Design review of a minibinder against dephospho-CoA kinase

The target is dephospho-CoA kinase from a Lentisphaerota bacterium, the enzyme that completes coenzyme A synthesis. The site lies toward its C-terminus, where an exposed strand edge is flanked by helices rich in charged residues. Every structure and outcome described here is computed, and none is measured.

Target sequence: MEHGICLTQANFRIWVDQDRHQFGRYPVIAIAVTGGIACGKSLVGRILAENGFEVCEADDLAHGLLEPGLPVYRRVVDCFGQRILDRDGRINRRRLAKLVFSKPSEREKLNRIVHPPVKKAWKEWLRRTERSGKPRAVVVPLLYEAGAGSGWDAVICVAASEKSQMRRLRERGLSEVEARQRLRAQMSVQEKMRLADYVIMNDGNMDVLVEQVMRVKRRMLEA

Starting binder, 64 residues: MSDFTDKEAKEFAIFLIDFADKNGFELEVAPSKDASEEEKKIGKEYYKLTGNIKDFIPILRRKK

Residues numbered up to 64 belong to the binder, and higher numbers to the target. The binder's second strand pairs with the target's strand at Asp197 and Val199. Its first helix lies against Met193, Arg194 and Met201, and its first strand faces Arg215 and Arg219. Each round is compared with the working design, the best so far, which changes only when substitutions are said to be kept.

1. Leu60Phe and Arg61Gly alter the binder's second strand, where Leu60 pairs with and packs against Val199, and Arg61 lies against Tyr198 and the like-charged Arg219. Computed binding goes down. Phe60 keeps the pairing and reaches Met201, but Gly61 hardly meets the target, and the hydrogen bond from Pro58 to Gln212 disappears. Glycine probably costs both packing and strand rigidity, though the larger ring may contribute.

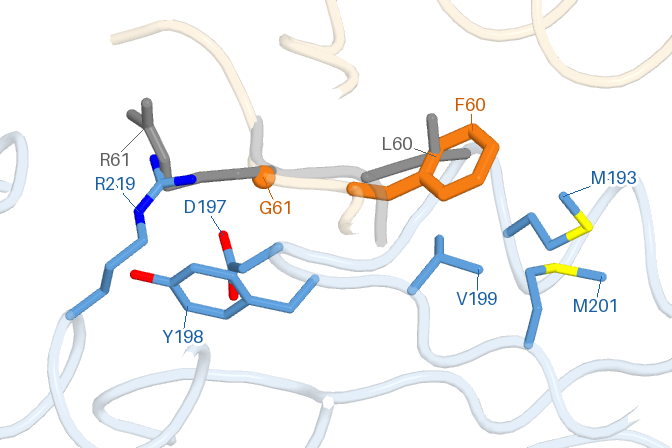
Leu60Phe and Arg61Gly near the target's Tyr198, Val199, Met201 and Arg219, with old side chains gray, new ones orange and target residues blue. These views use one predicted model apiece and draw its polar contacts as dashes; the text goes by what most predictions agree on, which may be fewer bonds.

2. Glu28Gly and Ala30Ser change the first strand, where Glu28 forms a salt bridge with Arg219 and Ala30 touches Arg215. The result is a large predicted loss. No reliable binding pose emerges, perhaps because glycine removes the charge pairing and loosens the strand.

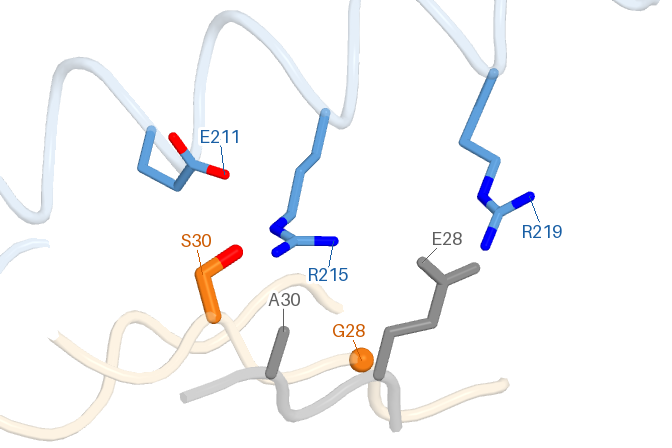
Glu28Gly and Ala30Ser beside the target's Glu211, Arg215 and Arg219.

3. Ile57His and Leu60Trp replace the aliphatic side chains that rest on Glu211 and Gln212 and on Val199, respectively. The variant is expected to be a much weaker binder, and cannot be placed with confidence. Tryptophan may crowd the paired strands, or histidine may pack poorly against the target's helix.

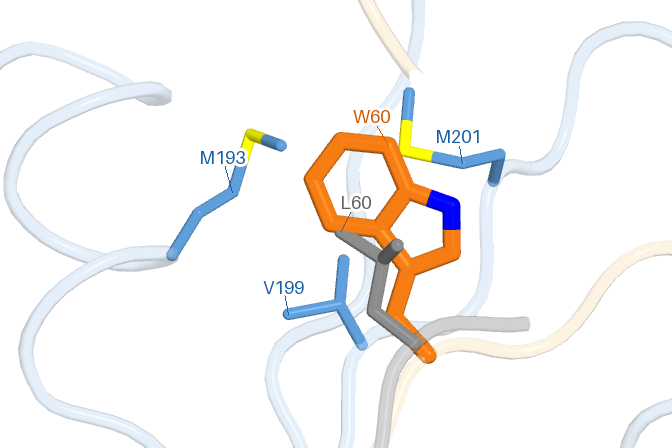
Leu60Trp with the target's Met193, Val199 and Met201.

4. Asn23Tyr changes a helix residue touching Arg194, and Ile53Asn a loop residue touching Asp203. Computed binding is about level. Tyr23 still meets Arg194, while Asn53 leaves Asp203 and only grazes Val208, suggesting that both positions have some latitude.

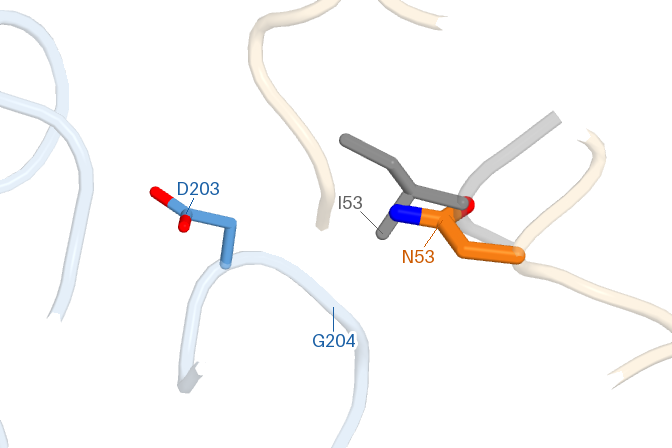
Ile53Asn near the target's Asp203 and Gly204.

5. Glu8Tyr and Phe19Gln fall in the first helix, where Glu8 pairs with Lys163 and Phe19 lies on Met193 and Arg194. They are expected to reduce affinity sharply. The pose becomes uncertain, and losing either the charge pair or the ring's nonpolar surface could be responsible.

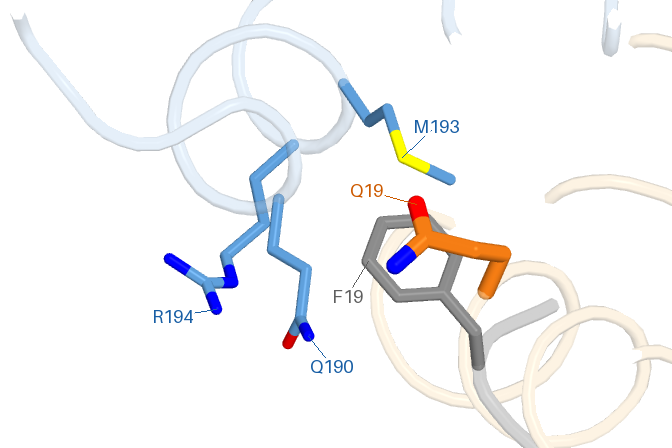
Phe19Gln beside the target's Gln190, Met193 and Arg194.

6. Phe4Leu shrinks a loop residue that contacts Ser161, Lys163 and Asp203, and Ala30Glu puts an acid where alanine touches Arg215. Predicted affinity is essentially unchanged. Leu4 retains only Asp203, while Glu30 forms a salt bridge with Arg215 and the binder's Asp3 gains one with Arg168. The new charge pairs may offset the lost packing.

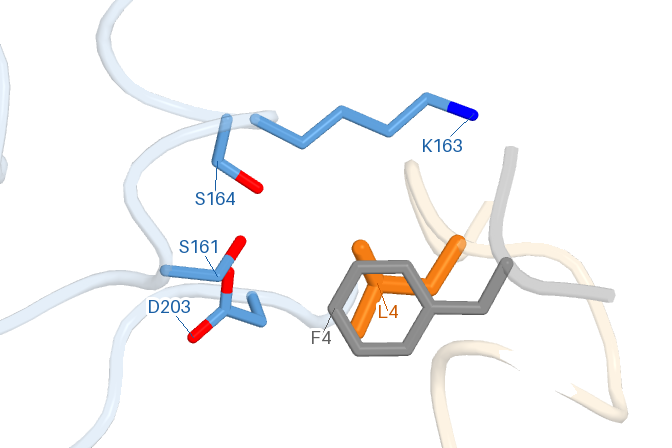
Phe4Leu among the target's Ser161, Lys163, Ser164 and Asp203.

7. Phe25Tyr adds a hydroxyl to the first-strand ring resting on Val199, and Lys54Leu changes a loop residue that brushes Val208. The pair is predicted to destabilize the complex severely. With no dependable pose the cause is unclear, although a hydroxyl could be costly to bury against valine.

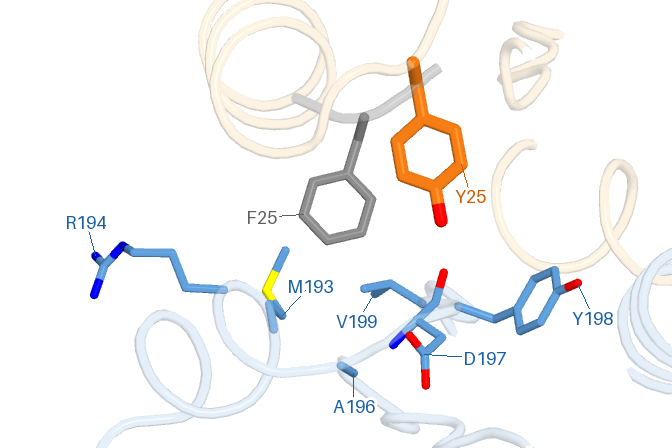
Phe25Tyr near the target's Met193, Ala196 and Val199.

8. Glu8Met and Glu28Leu replace the acids paired with Lys163 and Arg219. Computed binding goes down steeply, and the model finds no convincing pose. Nonpolar side chains cannot balance these positive charges, so at least one of the salt bridges probably matters.

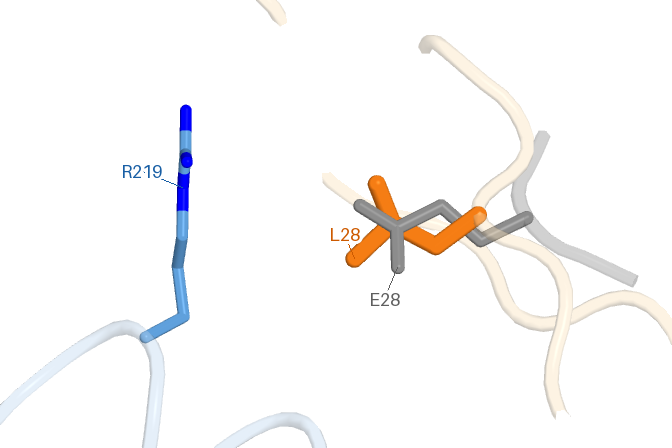
Glu28Leu next to the target's Arg219.

9. Asp34Glu lengthens a loop residue with no lasting target contact, and Ile57Leu reshapes the side chain on Glu211 and Gln212. There is no appreciable predicted gain or loss. Glu34 stays free, while Leu57 keeps both contacts and adds Val208, so a similar aliphatic shape appears to serve equally well.

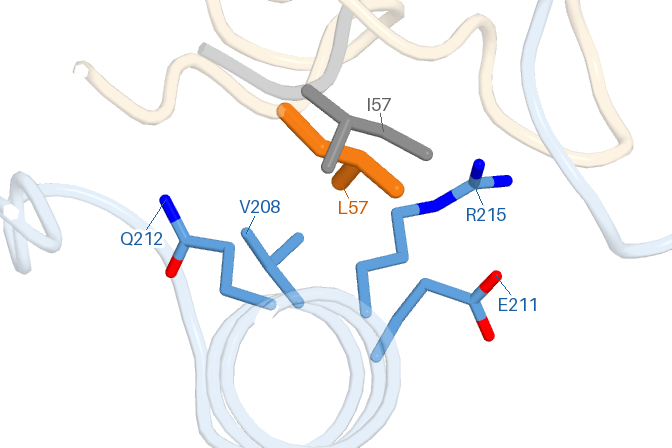
Ile57Leu with the target's Val208, Glu211, Gln212 and Arg215.

10. Phe4Leu, at the contact with Ser161, Lys163 and Asp203, now accompanies Pro58Glu, where the backbone hydrogen-bonds to Gln212. A far weaker binder is expected, and its placement is unresolved. Because Leu4 is tolerated in round 6, albeit with another partner, suspicion falls on Glu58, whose charge may not suit the nearby Met201.

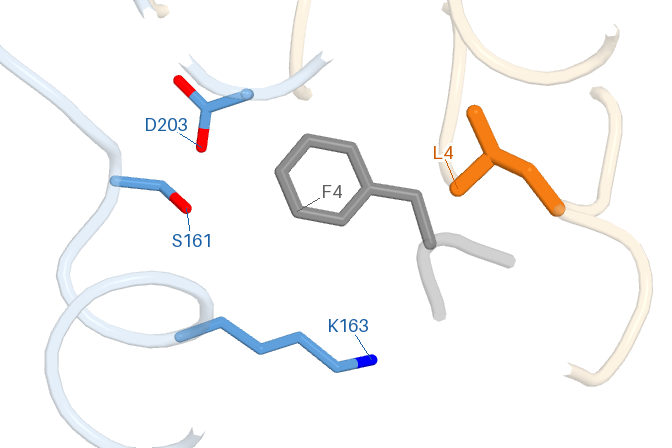
Phe4Leu beside the target's Ser161, Lys163 and Asp203.

11. Met1Gln changes the terminus, which skims Asp203, Gly204 and Asn205, and Arg61Val replaces the arginine against Tyr198 and Arg219. This is a predicted gain, and both substitutions are kept. Gln1 remains marginal, Val61 preserves both contacts, and the binder's Phe25 now reaches Met193. Valine likely helps by removing charge repulsion while, unlike glycine, still packing and favoring a strand.

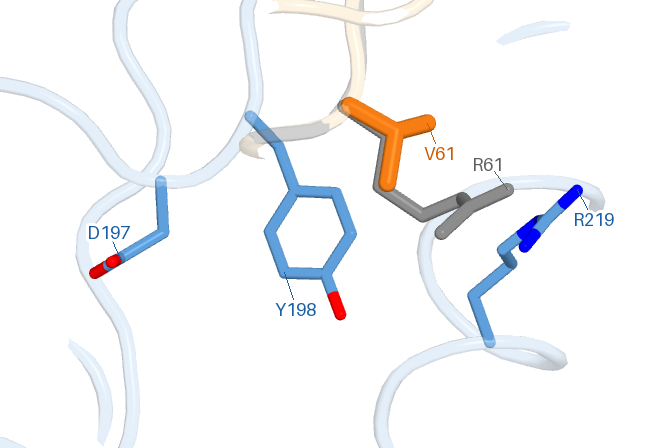
Arg61Val with the target's Asp197, Tyr198 and Arg219.

12. Glu28Asp shortens the acid paired with Arg219, and Pro58Leu replaces the proline whose backbone bonds to Gln212. Computed binding goes up, and both are kept. Asp28 bridges Arg215 as well as Arg219, and the binder's Glu26 also engages Arg219. Leu58 retains the Gln212 bond, packs against Met201 and hydrogen-bonds to its backbone, plausibly using the amide hydrogen that proline lacks. Either substitution could account for the gain.

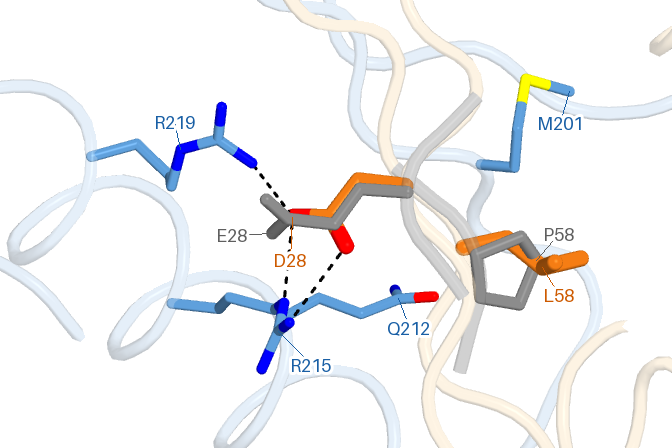
Glu28Asp and Pro58Leu near the target's Met201, Gln212, Arg215 and Arg219.

13. Phe25Arg replaces the ring now lying on Met193, Ala196 and Val199, and Glu26Pro replaces an acid paired with Arg219. They are expected to reduce affinity greatly. Arg25 hydrogen-bonds to the target's backbone around Met193 and Ala196, Pro26 makes no stable contact, and Leu58 parts from Met201. The polar bonds apparently cannot repay the lost packing and salt bridge, and proline may distort the strand.

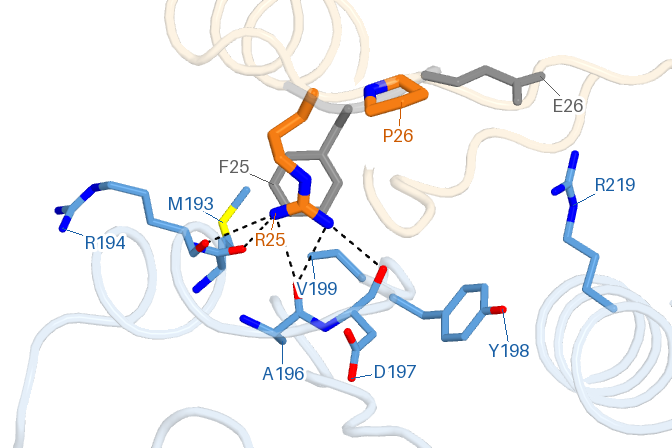
Phe25Arg and Glu26Pro near the target's Met193, Ala196, Val199 and Arg219.

14. Phe25Trp enlarges the same ring on Met193, Ala196 and Val199, while Ser32Ala changes a loop residue lightly touching Val208 and Glu211. The outcome is a predicted loss. Ala32 packs against Val208, but Trp25 holds only Val199, and the first helix loses its Glu8 salt bridge and Asn23 contact. The bulkier ring may be shifting the binder.

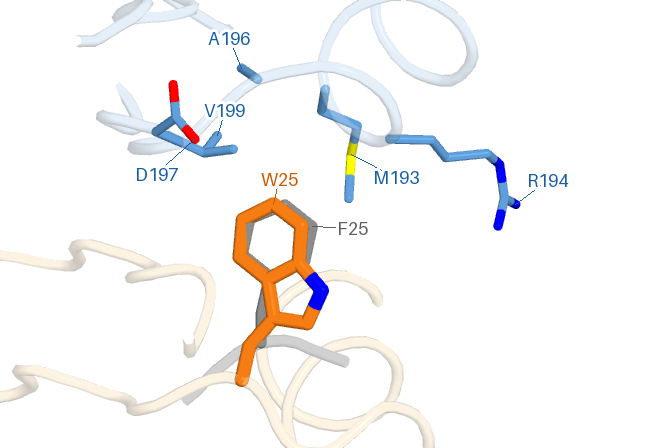
Phe25Trp beside the target's Met193, Ala196 and Val199.

15. Phe19Ser and Ile57Asn put small polar residues where nonpolar ones meet Met193 and Arg194, and Glu211 and Gln212. The variant is expected to be a markedly weaker binder. Ser19 loses touch with the target, although Asn57 hydrogen-bonds to Glu211 and Arg215. As in round 13, added hydrogen bonds seem a poor exchange for nonpolar packing.

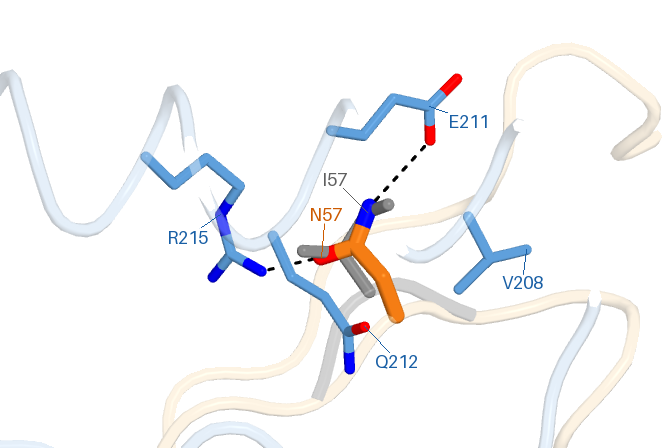
Ile57Asn with the target's Val208, Glu211, Gln212 and Arg215.

16. Leu27Phe changes a first-strand residue with no persistent target contact, and Asp34Asn neutralizes an acid that has sat near Asp207 since round 12. The pair is predicted to stabilize the complex, and both are kept. Asn34 hydrogen-bonds to Asp207, likely turning repulsion into attraction. Phe27 stays off the target, so contacts do not reveal its part.

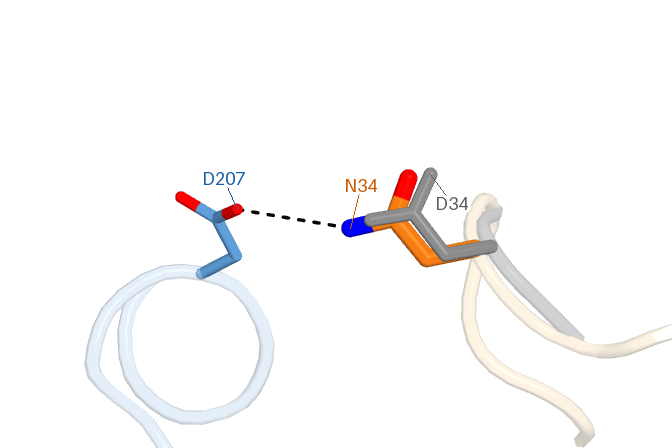
Asp34Asn next to the target's Asp207.

The best design overall comes from round 16 and carries Met1Gln, Leu27Phe, Glu28Asp, Asp34Asn, Pro58Leu and Arg61Val. It has a confidently modelled interface and is expected to be a much stronger binder than the start.

Final binder: QSDFTDKEAKEFAIFLIDFADKNGFEFDVAPSKNASEEEKKIGKEYYKLTGNIKDFILILVRKK

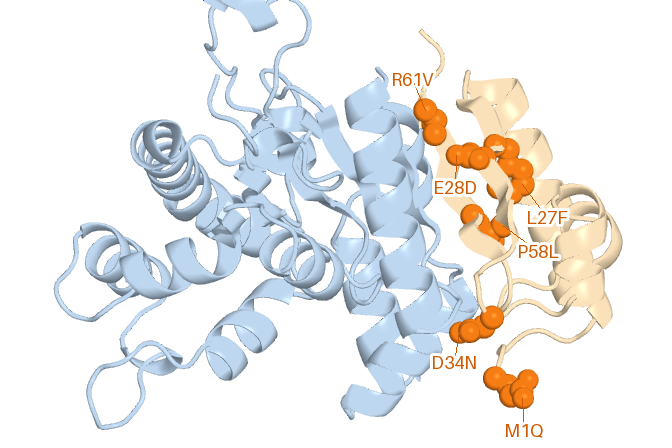
The whole final complex, with the target pale blue, the binder pale orange and side chains that differ from the start as orange spheres.

The predictions favor a binder strand paired with the target from Asp197 to Met201, with aliphatic side chains at binder positions 57 to 61, including leucine at 58 and valine at 61. They favor phenylalanine at 19 and 25 to cover the patch around Met193 and Val199, while Phe12 and Leu16, left untested, cover Met201. Around this core they favor acids at 8, 26 and 28, facing Lys163, Arg215 and Arg219, and a neutral hydrogen-bonding residue at 34, facing Asp207.

They disfavor like charges across the interface, glycine in the contacting strands, polar replacements at 19, 25 and 57, and larger rings at 25 and 60. Because every substitution is tested with a partner, these preferences remain inferences, firmest where several rounds agree.